Student: The target is adenylyl-sulfate kinase from Candidatus Lloydbacteria: MGTVLWLTGLSGSGKTALAEALKKTYEAKGKRVYILDGDAVRQKDARPLGFSREDIRENNRRIALLAKEKKNEHDLIFIPVIAPFAEDRMRSREIIGNSFFEVFVDCPLAECVKRDVKGLYRAALAGNRTPLIGMDGSEVPYEMPTFPDMRVNTGRLTLEESALLVSKFLEKHAIV

The starting minibinder is: SHSERVVRGMLAAANILRKAGFSPEEIKDIVRELAEEEGHEAQLPEFFRQYDALEAERRRRAQ

Computed backbone of the complex, before any changes:
Amino acid sequence: MGTVLWLTGLSGSGKTALAEALKKTYEAKGKRVYILDGDAVRQKDARPLGFSREDIRENNRRIALLAKEKKNEHDLIFIPVIAPFAEDRMRSREIIGNSFFEVFVDCPLAECVKRDVKGLYRAALAGNRTPLIGMDGSEVPYEMPTFPDMRVNTGRLTLEESALLVSKFLEKHAIV
Amino acid sequence: SHSERVVRGMLAAANILRKAGFSPEEIKDIVRELAEEEGHEAQLPEFFRQYDALEAERRRRAQ
Repeated sequence: MGTVLWLTGLSGSGKTALAEALKKTYEAKGKRVYILDGDAVRQKDARPLGFSREDIRENNRRIALLAKEKKNEHDLIFIPVIAPFAEDRMRSREIIGNSFFEVFVDCPLAECVKRDVKGLYRAALAGNRTPLIGMDGSEVPYEMPTFPDMRVNTGRLTLEESALLVSKFLEKHAIV
Repeated sequence: SHSERVVRGMLAAANILRKAGFSPEEIKDIVRELAEEEGHEAQLPEFFRQYDALEAERRRRAQ
């Protein structure tokens, strides 16, 4: 049964890059690693999901169910996902069960937007509209984790420093 | 047209930055940097014209 890291944080916080850096580290150590891409999950089902409160809840549920399944085949599952609602993160923990760690990828909103603005620029050119979760006055708030298993300050740390801290956490608290 | 689509993208990006709390001056600097990276410098004059008009209208409505 594999270990799941639920990497929650704002768009642009570095969740995906962190997951990819960790994947490289642990595959080099001979571990079977799976990255669960929430955007792919949103698009692949018979009924693609948008960004309503109900669609966000369902997307997080689908991710959690797939992660529970992937635990049978992998040593580590990294889930870079915004997951803005505390209730949804709690439900995901309940579904996934043991060996679940909530990691708060903590990057200030202004820095997240600045890091992500190139992607937002390209999406705007293509005509796509994705809500900015967590912005002041936005209809989709980000509920900051109160008691995450770990917090990593990607606003101040480099990718390499962030990955090292998460690796140390995994070695201390999980079978890796 | 291509130019109109690029300017529309710039304006959309500027609106996102505004909602995130960036000042108009910061927004212009960021959009200029993006345009330089993406090869869209030719569209900057039209972006600035439209952006300034939108900001002027927004200020007028807030009064």

Tutor: All structures and outcomes here are computed predictions, and real binding may differ.

Student: The first trial is H40M. The binder's H40, in helix 3, hydrogen-bonds to the target's Y121 and rests against it. Is this bad news for binding?

Tutor: Yes, very bad news for predicted binding, and the variant has no reliable placement on the target. Methionine probably cannot replace histidine's hydrogen bond to the tyrosine.

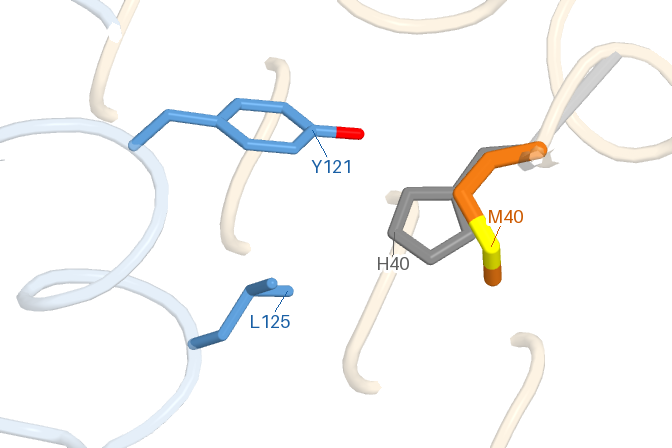
H40M laid onto the parent's pose near target Y121 and L125, with the old side chain gray, the new one orange and target residues blue. Each close-up shows one of several predicted models, with close polar atoms joined by dashes; some don't hold up in repeat predictions, and the text doesn't count them.

Student: The binder's loop residue F22 touches target A110 and K114, and its L34, in helix 2, touches V117 and K118. Would F22Y with L34F outcompete the parent sequence, our best so far?

Tutor: No, it is predicted to lose. Its position is uncertain, so the contacts cannot tell us which mutation is responsible.

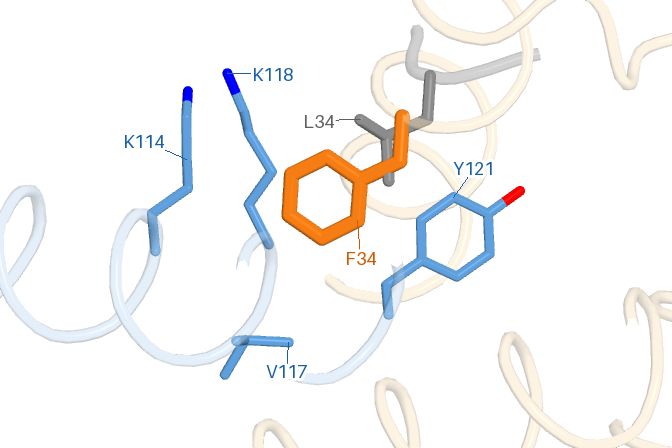
L34F with target K114, V117, K118 and Y121.

Student: R5, in the binder's helix 1, lies against target L125. Weaker or stronger with R5Y?

Tutor: Weaker, the model predicts, with no dependable pose. A rigid ring may fit beside that leucine less easily than arginine's flexible chain.

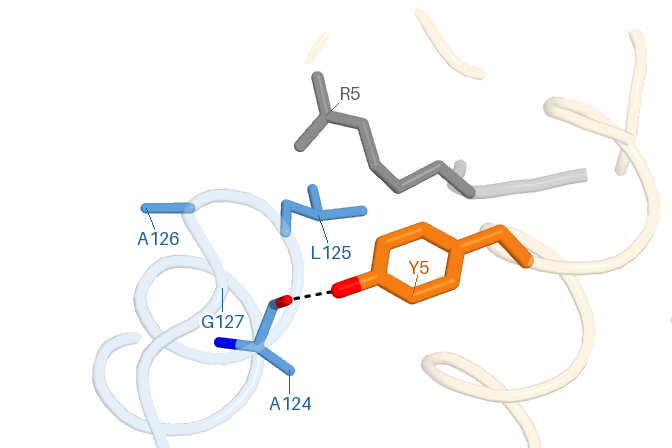
R5Y with target A124, L125, A126 and G127.

Student: E37, in helix 2, forms a salt bridge with target K118. Is E37R a tighter or a looser binder than the parent sequence?

Tutor: Looser, by prediction, and its placement is unclear. Reversing the charge presumably turns attraction to the lysine into repulsion.

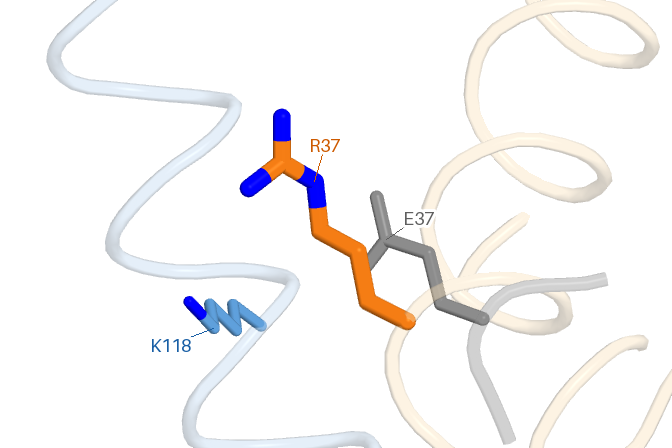
E37R with target K118.

Student: A13, in helix 1, only grazes target V117 and Y121. E38, in helix 2, touches Y121 and forms a salt bridge with R122. Judge A13F with E38D: does binding drop?

Tutor: No, predicted binding climbs, and this becomes the parent sequence. F13 nestles against target V117, L120 and Y121, while D38 keeps the glutamate's contacts. The binder's V6, M10 and I16 lose touch with L125, Y121 and L120, respectively. Filling a hydrophobic gap could explain the gain, though the two mutations are not separated here.

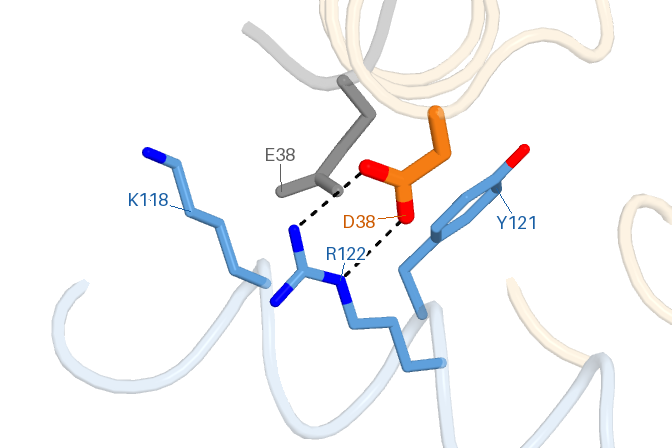
E38D with target K118, Y121 and R122.

Student: Besides that F13 packing, the binder's H40 now touches target L125 as well as bonding to Y121. Is F13M with H40Y bad news?

Tutor: Yes, the predicted loss is large, and no convincing pose emerges. Both residues adjoin the target's Y121, so either change could disturb the fit around it.

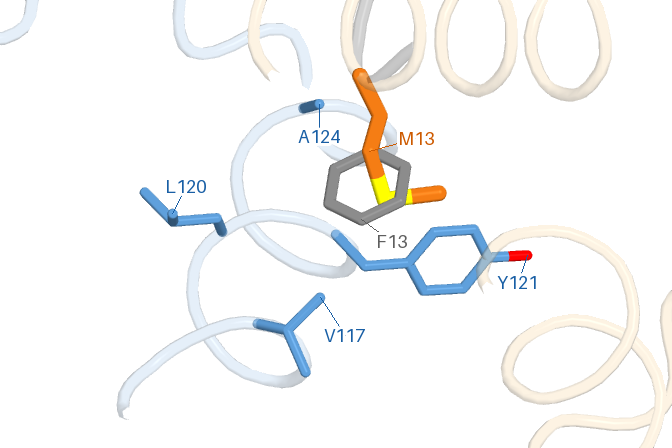
F13M laid onto the parent's pose, with target V117, L120, Y121 and A124.

Student: Would F13R alone, replacing the ring against target V117, L120 and Y121, outcompete the parent sequence?

Tutor: No, it is expected to lose badly, and the model cannot place it with confidence. Burying a charge against this oily patch is probably costly.

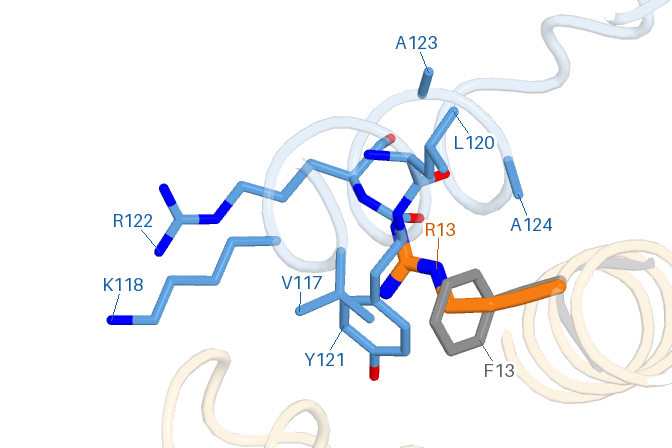
F13R laid onto the parent's pose, with target residues including V117, L120 and Y121.

Student: The binder's L17, a helical turn beyond F13 and its patch, just brushes target V113 and V117. Weaker or stronger with F13M and L17E?

Tutor: Much weaker in the prediction, with no settled pose. The pair removes a ring and brings a charge near two valines, and either could hurt.

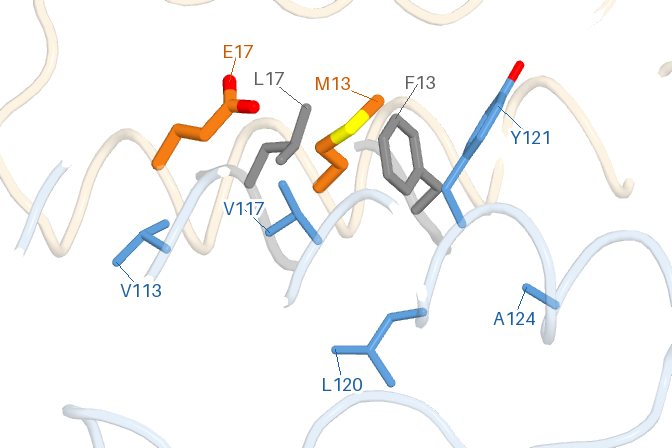
F13M and L17E with target V113, V117, L120, Y121 and A124.

Student: A20, in helix 1, sits against target L109 and V113, and the binder's L34 now meets K118 and Y121. Is A20D with L34M tighter or looser?

Tutor: Far looser, as modelled, and its position is doubtful. Aspartate seems ill suited to a snug hydrophobic contact, but the methionine may contribute too.

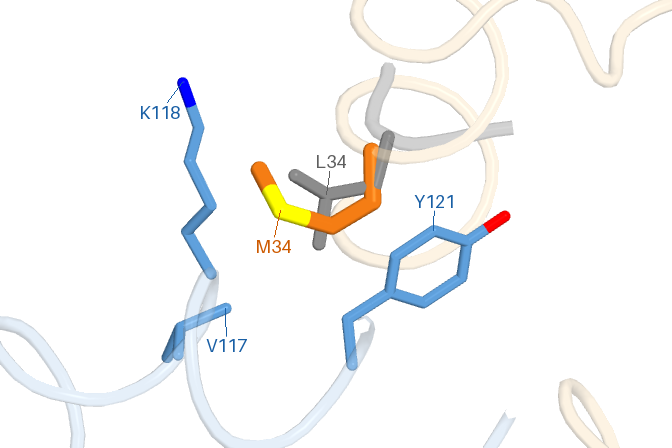
L34M with target V117, K118 and Y121.

Student: K19, in helix 1, touches target M135, and F13 still covers its patch. Judge F13L with K19M: does binding drop?

Tutor: Yes, it is predicted to drop. L13 still reaches target V117, L120 and Y121, while M19 only skims M135 and D136. Leucine may fill the space less fully, or losing the lysine may matter.

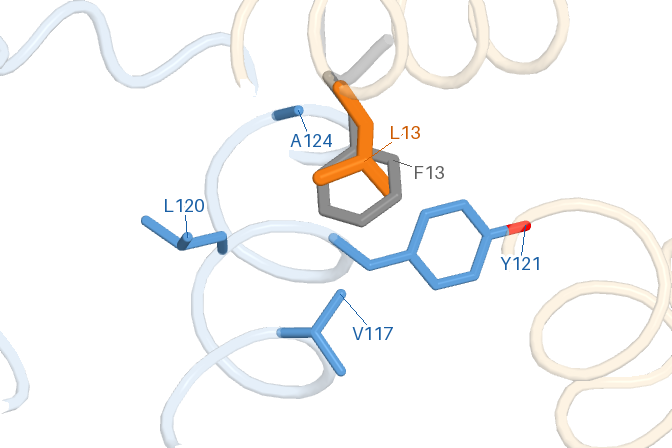
F13L with target V117, L120, Y121 and A124.

Student: Is F13W, a larger ring for the target's V117, L120 and Y121, bad news?

Tutor: No, it is predicted to be neither good nor bad, so F13 stays. W13 keeps those contacts and adds V113. The binder's A20 gains target A110, but its K19 loses M135 and its F22 loses A110 and V113. The gains and losses may cancel.

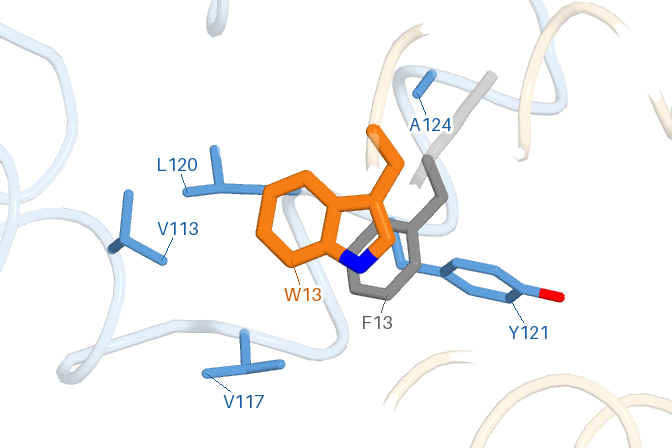
F13W with target V113, V117, L120, Y121 and A124.

Student: The binder's L34 rests on target K118 and Y121. Would L34F by itself outcompete the parent sequence?

Tutor: Yes, it is predicted to win, and it is carried forward. F34 keeps both contacts and adds V117, so the broader ring probably covers the target helix better. The binder's D38 gains a salt bridge to K118 but leaves Y121, its K19 moves from M135 to D136, and its A20 replaces F22 against A110. The earlier loss with L34F may reflect the accompanying F22Y or the different parent sequence.

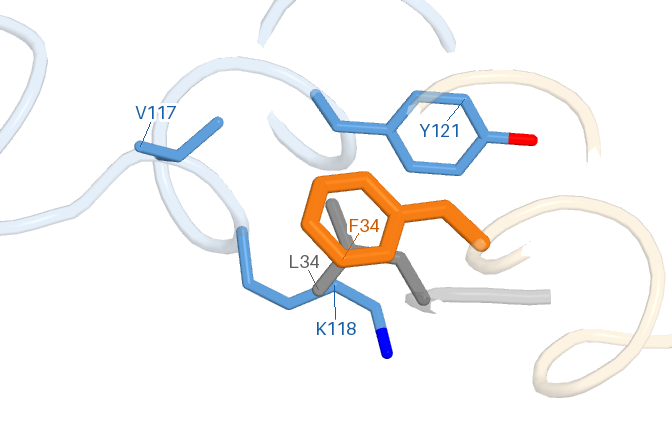
L34F with target V117, K118 and Y121.

Student: The binder's F13 lies on target V117, L120 and Y121, and its E37 pairs with K118. Weaker or stronger with F13Y and E37L?

Tutor: Much weaker, by prediction. The binder shifts, Y13 retains only Y121, and L37 makes no lasting contact. Its K19 and F22 also leave target D136 and V113. A hydroxyl in the oily patch, the missing salt bridge, or both could be responsible.

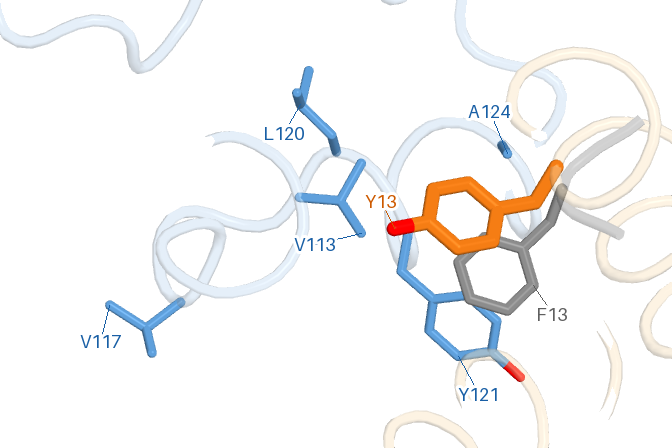
F13Y with target V113, V117, L120, Y121 and A124.

Student: A12, in helix 1, has no consistent contact with the target. Is A12L tighter or looser?

Tutor: Tighter, according to the model, and it becomes the parent sequence. L12 reaches target L132 and D136. The longer side chain apparently spans a gap that alanine leaves open, extending the interface.

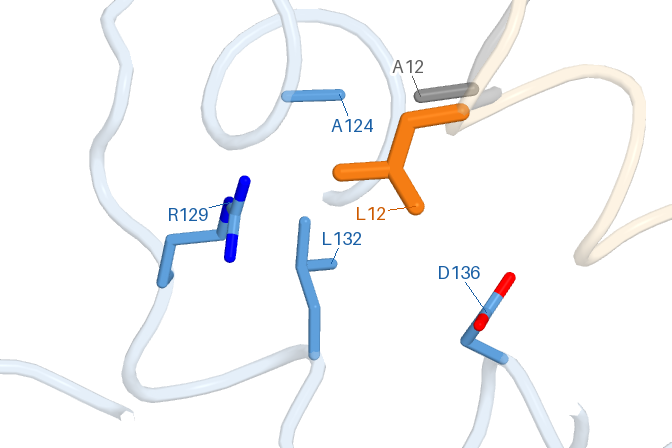
A12L with target A124, R129, L132 and D136.

Student: G9, in helix 1, lightly touches target A124 and L125, and I30, in helix 2, grazes V117. Judge G9L with I30W: does binding drop?

Tutor: Yes, predicted binding drops sharply, and no trustworthy pose remains. Both mutations add bulk, perhaps crowding the interface or the binder's own core. A light contact need not mean spare room.

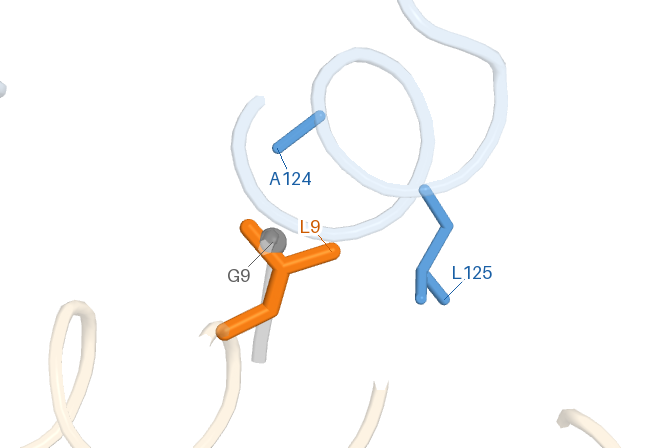
G9L with target A124 and L125.

Student: The binder's K19 now lies against target D136 and G137, and its F22 against V113. Is K19E with F22Y bad news?

Tutor: Yes, it is a large predicted setback. E19 still touches D136, putting two negative charges together, and Y22 only brushes V113, K114 and V117. The binder's L12 loses L132 and D136, and its I16 loses L132. Repulsion is a plausible cause, although F22Y appears in both this losing pair and an earlier one.

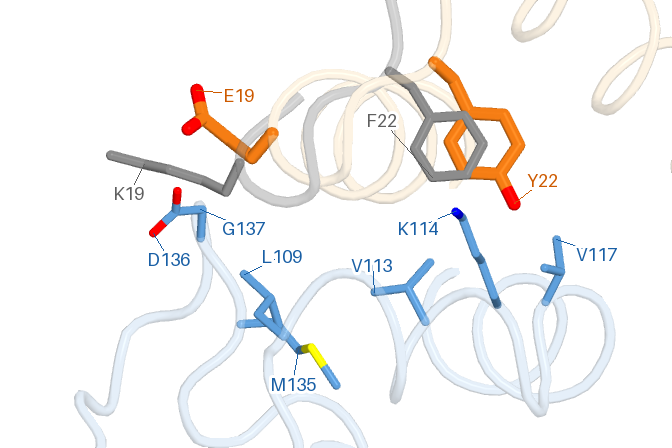
K19E and F22Y with target residues including V113, K114, V117 and D136.

Student: Which design comes out best overall?

Tutor: The one carrying A12L, A13F, L34F and E38D, which has a confidently modelled interface and is predicted to bind far better than the start: SHSERVVRGMLLFANILRKAGFSPEEIKDIVREFAEEDGHEAQLPEFFRQYDALEAERRRRAQ

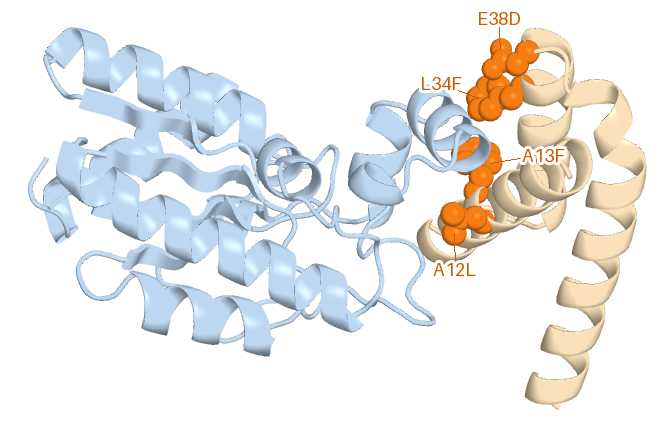
The final complex, with the target pale blue, the binder pale orange and side chains that differ from the start as orange spheres.

Student: What does this target want from a binder?

Tutor: The predictions favor nonpolar rings at binder positions 13 and 34, covering the target helix around V117 and Y121. Phenylalanine suits both, and tryptophan does about as well at 13. They also favor leucine at 12, reaching target L132 and D136. In the final model, the binder's V6, I16, A20 and F22 supply further hydrophobic packing.

Around that core, the favored design has histidine at 40 hydrogen-bonding to target Y121, and acidic residues at 37 and 38 facing K118, with 38 also pairing with R122. Its N15 hydrogen-bonds to target D136, with K19 alongside, and its A35 backbone bonds to Y121, though positions 15 and 35 are untested.

The predictions disfavor arginine at 13 or 37, methionine at 40 and tyrosine at 5. With less certainty, since these mutations come only in pairs, they also argue against acids at 17, 19 or 20, extra bulk at 9 or 30, tyrosine at 22, and methionine, leucine or tyrosine at 13.